The binder covers a patch of a MoaD family protein from Acetomicrobium, where a short strand and its flanking loops run between helices, mixing hydrophobic side chains with charged ones. It is a nanobody, numbered here sequentially rather than by an antibody scheme. All structures, and all gains and losses in binding, are calculated rather than measured.

Target sequence: MIVRFYASLRDVTGTKEARIAGCKTVGELLKRMCDKYGKAFEDLLLRDGSLIVGVMVLVNGTHIAHLQGLDTPLSDDCVVDVFPPVAGG

Starting nanobody: QVQLVESGGGLVQAGDSLRLACAASGITSSIDVMGWFRQAPGKEREYIARIAKLFDATYYADSVKGRYTISRDNAKNTAYLQMNSLKPEDTANYYCAARGFGTSGPREEDFAYWGQGTQVTVSS

A model of the two together, with the target as the first chain:
């Protein structure tokens, strides 16, 4: 799948997008990305192990809050957009 | 909509252990955090512990740190509270709570879903 990063996430990841494969759910993808990009990435998205208010994760344009949350299934054809809270860069 | 049902409460003696369970049903994919609170007679409800679905990250109130362990089973949509070395001061009605996406914290108002409670009584 293609994961696209926005705002300050681009600075932390060093890219606008990445190809990531083999994640079956949004939760698994988030874990993989936190492992790959480190604490700075994690701190933009998570507080106390939970998604921060204002973080958006879209799967094919739909916010996971309107899908199955962290259990939302993913396939290699999905496009995932990740937005940090509206705090600016 | 989410429903939470606690079980495992009862009467025990000081020094005993108990394991509480909280089974979630309904739209459980909306749950990001499960936690436990307790209310002793005449006191305000007290935060005890919470576990976040992502990474199974656990957090504890200082009053129970080292004696209580929270865990979860995602397949069963169930959280557990293992309570060891129980003291008479642990006597309370124990509530399971859960919340969806958003800020995770120990505050009562941060939790959207609540169980009916299960009584734990510790005699000396």
């Amino acid at each position: 799948m293609i994961v696209r990063f926005y705002a300050s996430l681009r600075d932390v990841t060093g890219t606008k997008e990445a190809r990531i494969a083999g994640c079956k759910t949004v939760g698994e993808l988030l874990k993989r990305m936190c492992d790959k990009y480190g604490k700075a990435f994690e701190d933009l998205l998570l507080r106390d192990g939970s998604l921060i208010v204002g973080v958006m994760v879209l799967v094919n344009g739909t916010h996971i809050a309107h899908l199955q949350g962290l259990d939302t299934p993913l396939s290699d054809d999905c496009v995932v957009d990740v937005f940090p809270p509206v705090a600016g860069g | 909509q989410v429903q939470l049902v606690e079980s495992g409460g009862g009467l025990v003696q000081a020094g005993d252990s108990l394991r509480l369970a909280c089974a979630a049903s309904g739209i459980t994919s909306s749950i990001d955090v499960m936690g436990w609170f307790r209310q002793a007679p005449g006191k305000e409800r007290e935060y005890i512990a919470r576990i976040a679905k992502l990474f199974d990250a656990t957090y504890y109130a200082d009053s129970v740190k080292g004696r209580y362990t929270i865990s979860r089973d995602n397949a069963k949509n169930t959280a557990y509270l293992q309570m060891n070395s129980l003291k008479p001061e642990d006597t309370a009605n124990y509530y399971c709570a859960a919340r969806g996406f958003g800020t995770s914290g120990p505050r009562e108002e941060d939790f959207a879903y609540w169980g009916q409670g299960t009584q734990v009584t510790v005699s000396s």

At the outset, the binder's CDR2 lies against the target's Gly27, Leu30, Lys31, Cys34 and Leu46 and forms salt bridges to Asp48 and Asp71, while CDR3 reaches Leu51, Ile64 and Ala65. Each mutant is built on the running best and compared with it.

## Mutant 1: K53R+F101Y

In CDR2, Lys53 rests on the target's Leu70 and pairs with Asp71; in CDR3, Phe101 sits against the target's Leu51, Ile64 and Ala65. Predicted affinity falls with K53R+F101Y. No reliable pose emerges, so neither mutation can be singled out, although a hydroxyl may be unwelcome on so hydrophobic a patch.

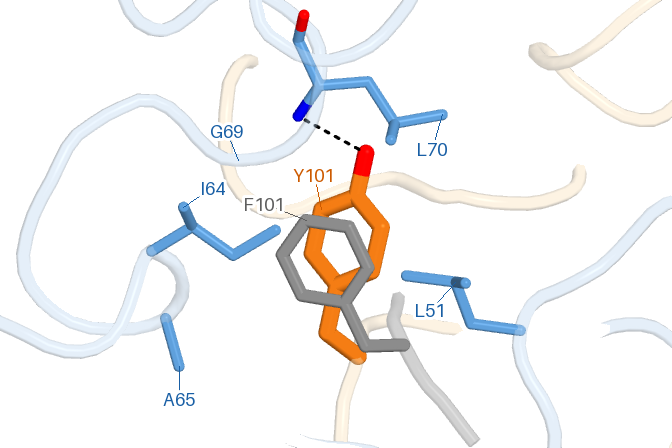
F101Y beside target Leu51, Ile64 and Ala65, with the old side chain gray, the new one orange and target residues blue. These views use one predicted model apiece and draw its polar contacts as dashes; the discussion ignores those that don't recur across predictions.

## Mutant 2: V33L

V33L lengthens a CDR1 side chain that only grazes the target's Ser50. The calculation disfavors it. The complex is too uncertain to show why.

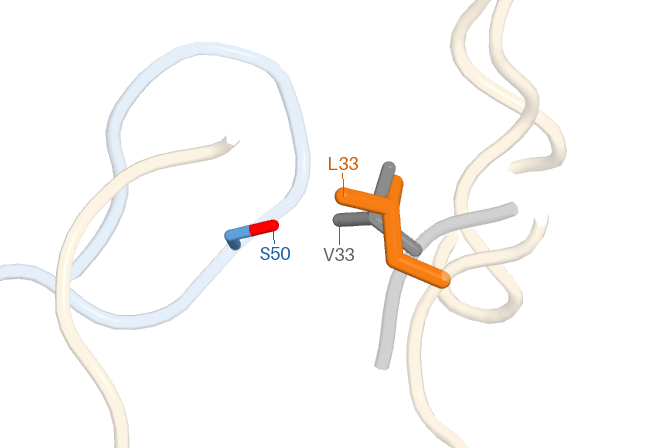
V33L near target Ser50.

## Mutant 3: S29L+Y59E

Ser29 in CDR1 leans on the target's Gln68, while Tyr59 in CDR2 has no lasting contact. S29L+Y59E is predicted to weaken binding. Without a dependable pose, the effects of the added hydrophobic bulk and the new charge remain unknown.

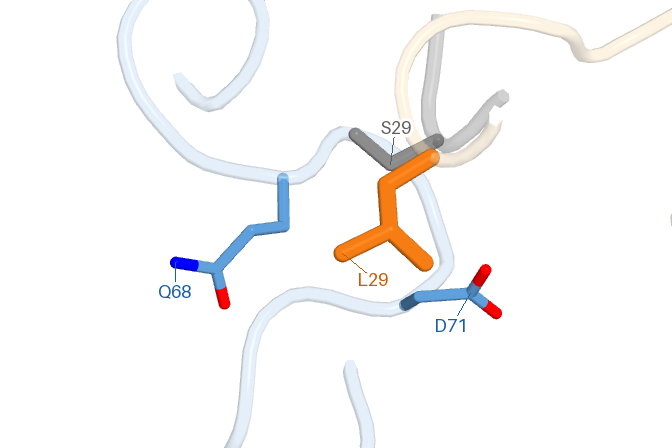
S29L with target Gln68 and Asp71.

## Mutant 4: D32N

D32N neutralizes a CDR1 aspartate that brushes the target's Ser50, Leu51 and Leu70. Computed binding goes down. The binder's placement becomes uncertain, leaving the loss unexplained.

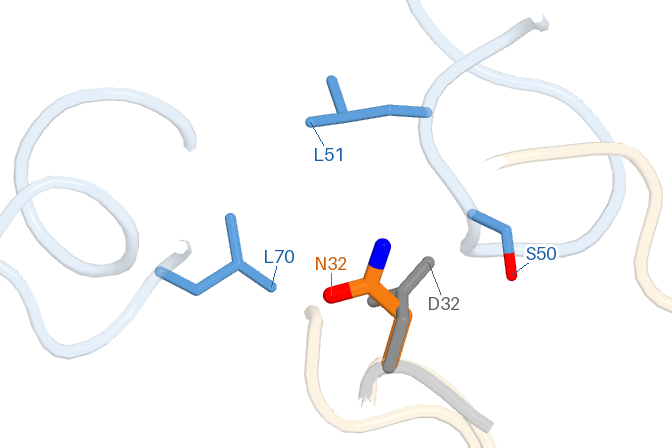
D32N near target Ser50, Leu51 and Leu70.

## Mutant 5: S29T+L54R

S29T alters the residue against the target's Gln68, and L54R replaces a CDR2 leucine nestled among the target's Gly27, Leu30, Lys31 and Leu46. Predicted affinity falls sharply, and the starting design remains the running best. No pose can be trusted. A positive charge near the target's Lys31 is a plausible liability, but the two mutations are not separated.

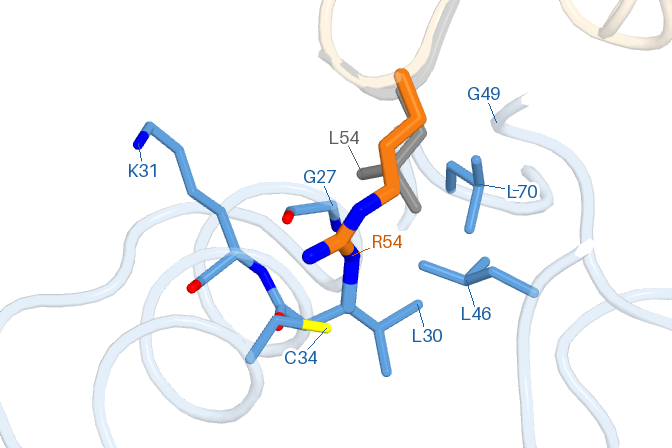
L54R among target Gly27, Leu30, Lys31 and Leu46.

## Mutant 6: G102Y

G102Y puts an aromatic side chain on a CDR3 glycine that skims the target's strand at Leu51, Ile52 and Val53. Computed binding goes up greatly, and this mutant becomes the running best.

The tyrosine packs against all of that stretch and the target's His63, and hydrogen-bonds to His63 and the backbone of Val55. Next door, the binder's Phe101 gains a backbone hydrogen bond with the target's Leu51, and the binder's Tyr47 and Arg50 make new contacts with Asp48. The ring probably fills space that glycine leaves empty and seats CDR3 along the strand, outweighing some lost CDR2 packing.

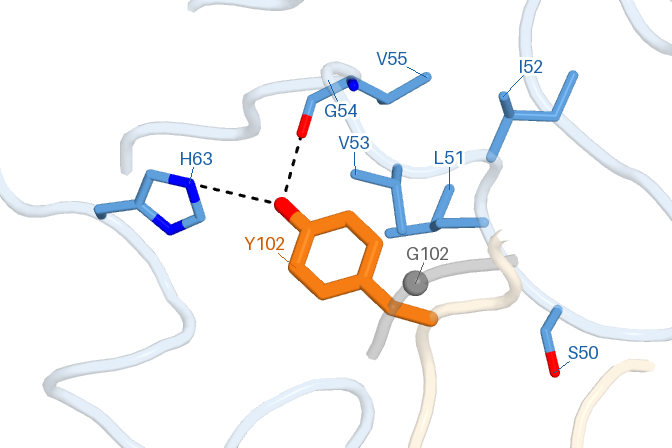
G102Y along target Leu51, Ile52, Val53, Val55 and His63.

## Mutant 7: L54H+A57S

In CDR2, Leu54 now contacts the target's Gly27, Leu30 and Leu46, and Ala57 makes no consistent contact. L54H+A57S is predicted to improve binding, and both mutations are carried forward.

His54 lies against the target's Gly27 and Leu70 and hydrogen-bonds to Asp71, whereas Ser57 just brushes Gly49. The binder's Asp56 gains a salt bridge to the target's Lys31, though Tyr102 lets go of His63. Histidine can both pack and donate a hydrogen bond, which may suit this partly polar edge, but the credit belongs to the pair.

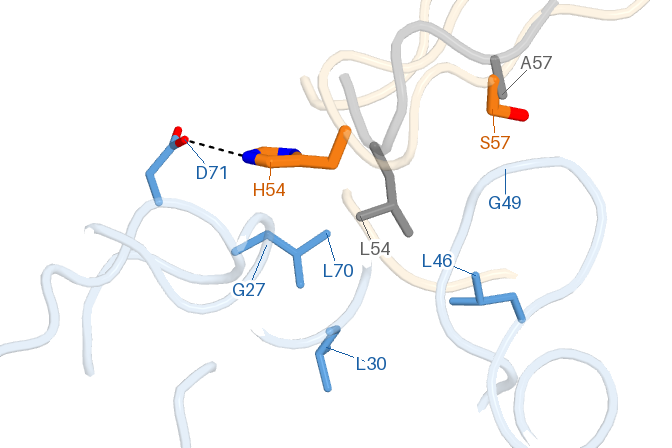
L54H+A57S with target Gly27, Gly49, Leu70 and Asp71.

## Mutant 8: T103Q

Thr103 in CDR3 touches the target's Arg47 and Ser50, and its backbone hydrogen-bonds to those of Leu51 and Val53. T103Q is strongly disfavored by the calculation.

Glutamine reaches the target's Asp48 and hydrogen-bonds to it, but the backbone bond to Val53 disappears, and the binder's Tyr47 and Arg99 lose contacts with Asp48. The longer side chain seems to displace established partners and loosen the strand pairing.

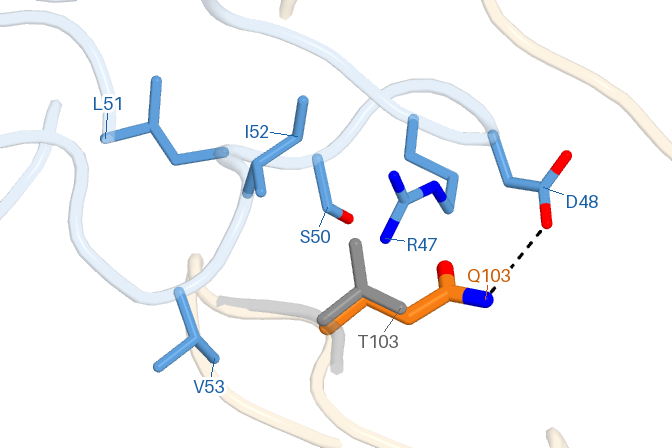
T103Q with target Arg47, Asp48, Leu51 and Val53.

## Mutant 9: F55W+R99K

Phe55 in CDR2 sits among the target's Leu30, Lys31, Leu46 and Leu70. Arg99 in CDR3 forms a salt bridge with the target's Asp48 and hydrogen-bonds to its backbone and to Ser50. With F55W+R99K, predicted affinity falls steeply.

Tryptophan trades the target's Leu30 for Gly49, and lysine holds Asp48 but misses Ser50. Salt bridges from the binder's Asp56 and Arg107 also vanish. Either the larger ring or the loss of arginine's broad hydrogen-bonding group could be responsible.

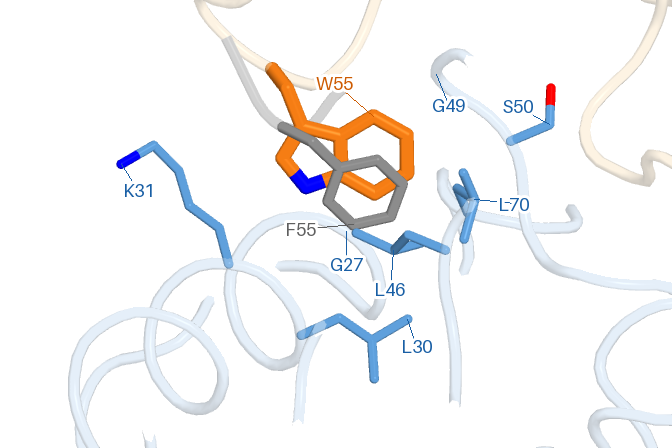
F55W among target Leu30, Lys31, Leu46, Gly49 and Leu70.

## Mutant 10: T103A

T103A shortens the threonine that touches the target's Arg47 and Ser50 and pairs through its backbone with Leu51 and Val53. The calculation favors this mutant, which becomes the running best.

Alanine gives up the side-chain packing but preserves the backbone bonds. The binder's Tyr102 regains its hydrogen bond to the target's His63, while Arg107 loses its salt bridge to Asp48. The backbone appears to do the work here, and a methyl group may let it settle more comfortably against the strand.

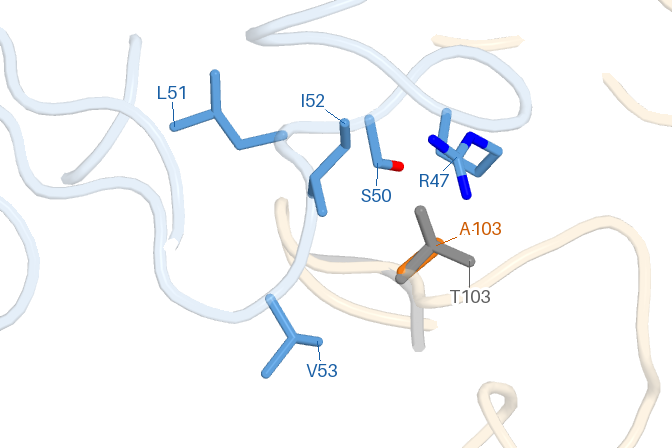
T103A against target Ser50, Leu51 and Val53.

## Mutant 11: D32G

Asp32 in CDR1 now lightly touches the target's Gly49 and Leu70. D32G is predicted to impair binding.

Glycine still grazes Gly49, but the binder's Tyr47 and Arg50 lose hydrogen bonds to the target's Asp48, and the binder's Glu108 comes close to that like charge. Since asparagine is also disfavored, the aspartate may help organize the binder's loops despite its faint contact.

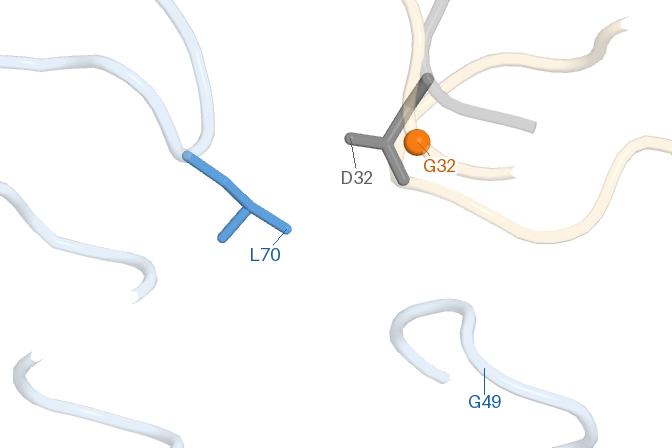
D32G near target Gly49 and Leu70.

## Mutant 12: R99T

R99T removes the CDR3 arginine that grips the target's Asp48 and Ser50. Computed binding goes down markedly.

Threonine makes no stable contact with the target. The binder's Tyr47 also leaves Asp48, and Arg50 loses its salt bridge there. A long, positive side chain at position 99 seems to hold this whole polar network together.

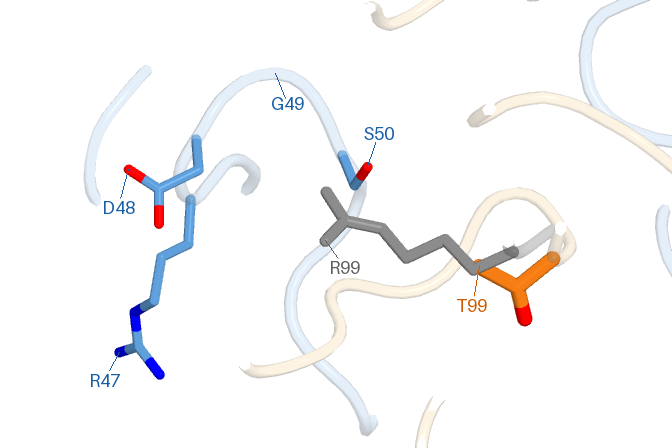
R99T facing target Asp48 and Ser50.

## Mutant 13: P106Y

Pro106 in CDR3 lies at the fringe of the target's Asp48. P106Y is predicted to weaken binding substantially.

Tyrosine presses on Asp48 and hydrogen-bonds to its backbone, while the binder's Tyr47 loses its hold on that residue and Arg50 its backbone bond. The new contacts apparently come at the expense of better ones.

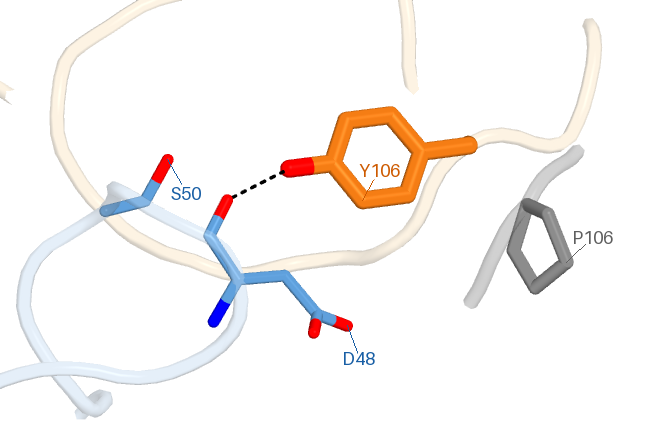
P106Y near target Asp48 and Ser50, with the old binder laid onto the new pose.

## Mutant 14: K53W

Lys53 in CDR2 lies against the target's Asp71 and forms a salt bridge with it. Predicted affinity falls a long way with K53W.

Tryptophan finds no lasting partner, and no contacts are lost elsewhere. The missing charge pair is therefore the likeliest cause.

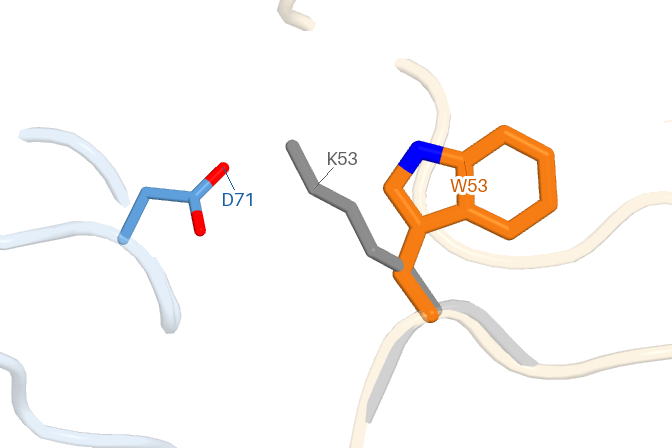
K53W near target Asp71.

## Mutant 15: A103Y

A103Y enlarges the CDR3 alanine whose backbone pairs with the target's Leu51 and Val53. The calculation heavily disfavors it.

The ring packs on the target's Arg47 and Asp48, but the bond to Val53 breaks, as do the links from the binder's Tyr47 and the Arg50 salt bridge to Asp48. As with glutamine, bulk here probably crowds the Asp48 network.

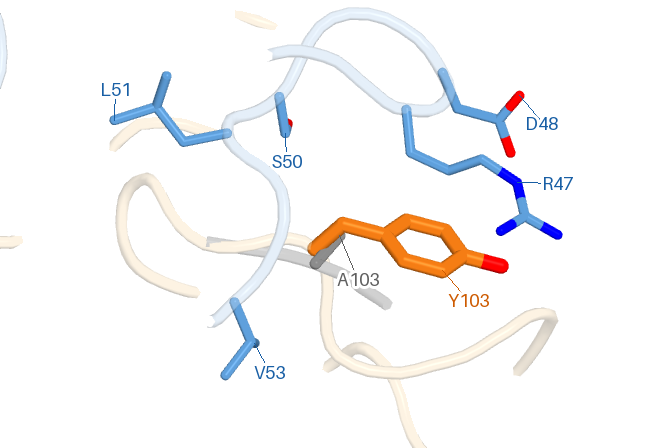
A103Y with target Arg47, Asp48, Leu51 and Val53.

## Mutant 16: A103P

A103P replaces the same alanine, held to the target's Leu51 and Val53 through its main chain. Computed binding goes down by a wide margin.

Proline touches the target's Ser50, but the backbone pairing is gone, and the binder's Tyr47 parts from Asp48. Proline has no amide hydrogen to donate and restricts the backbone, which likely explains why compactness alone is not enough.

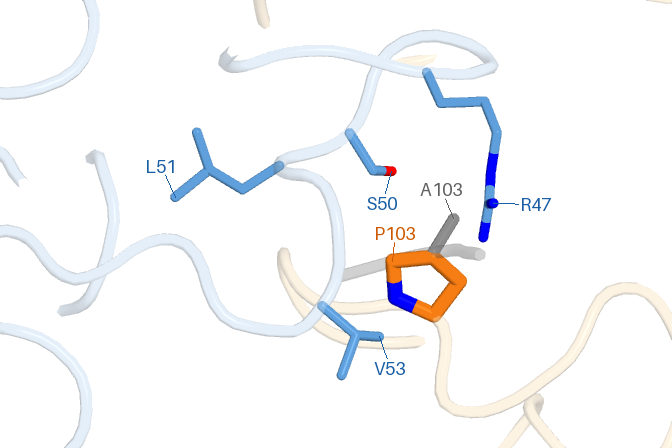
A103P with target Ser50, Leu51 and Val53.

## Mutant 17: P106L

P106L exchanges the CDR3 proline that brushes the target's Asp48. It is predicted to impair binding severely.

Leucine packs on Asp48, while the binder's Tyr47 loses that partner and Asp56 its packing on the target's Lys31. Together with P106Y, this suggests that proline shapes the loop, or simply leaves room around Asp48.

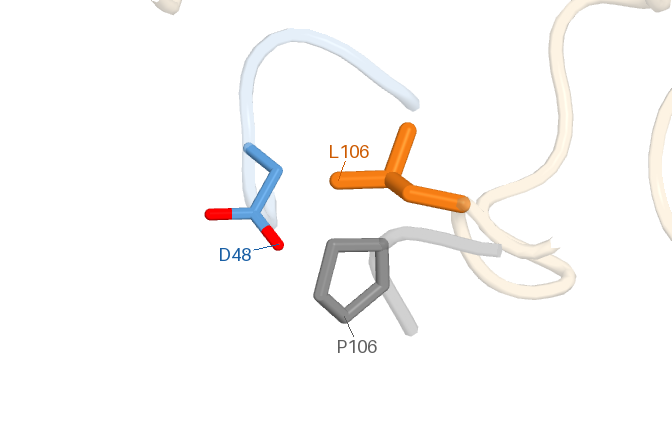
P106L near target Asp48, with the old binder laid onto the new pose.

## The resulting design

The overall best is mutant 10, which carries L54H+A57S+G102Y+T103A. Its predicted affinity is far above that of the starting design, and its interface is modelled with confidence.

Final sequence: QVQLVESGGGLVQAGDSLRLACAASGITSSIDVMGWFRQAPGKEREYIARIAKHFDSTYYADSVKGRYTISRDNAKNTAYLQMNSLKPEDTANYYCAARGFYASGPREEDFAYWGQGTQVTVSS

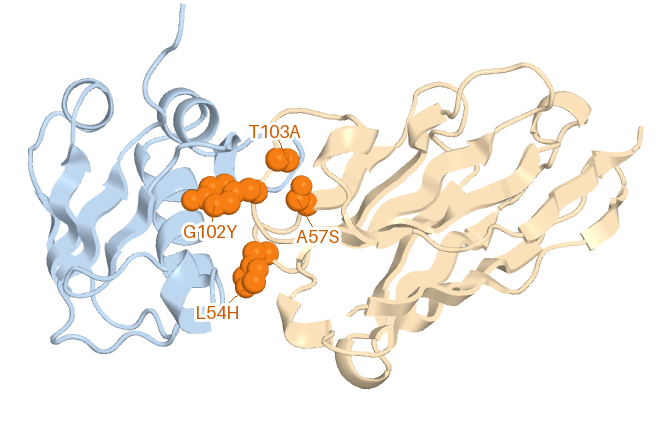
The whole final complex, with the target pale blue, the binder pale orange and side chains that differ from the start as orange spheres.

The predictions favor a CDR3 that pairs with the target's strand from Leu51 to Val53. On the binder, this calls for a hydrophobic ring at 101, a tyrosine at 102 that both packs and hydrogen-bonds, and a small residue with a free backbone amide at 103. The target's Asp48 is best served by the binder's Tyr47, Arg50 and Arg99 together. In CDR2, the favored arrangement has positive Lys53 facing the target's Asp71, His54 beside it (tested only together with Ser57), and Phe55 among the target's leucines.

The calculations argue against bulk or proline at binder position 103, against losing the positive charge at 53 or 99, and against the replacements tried for Asp32, Val33 and Pro106. Above all, they disfavor side chains that reach the target's Asp48 by displacing the partners it already has.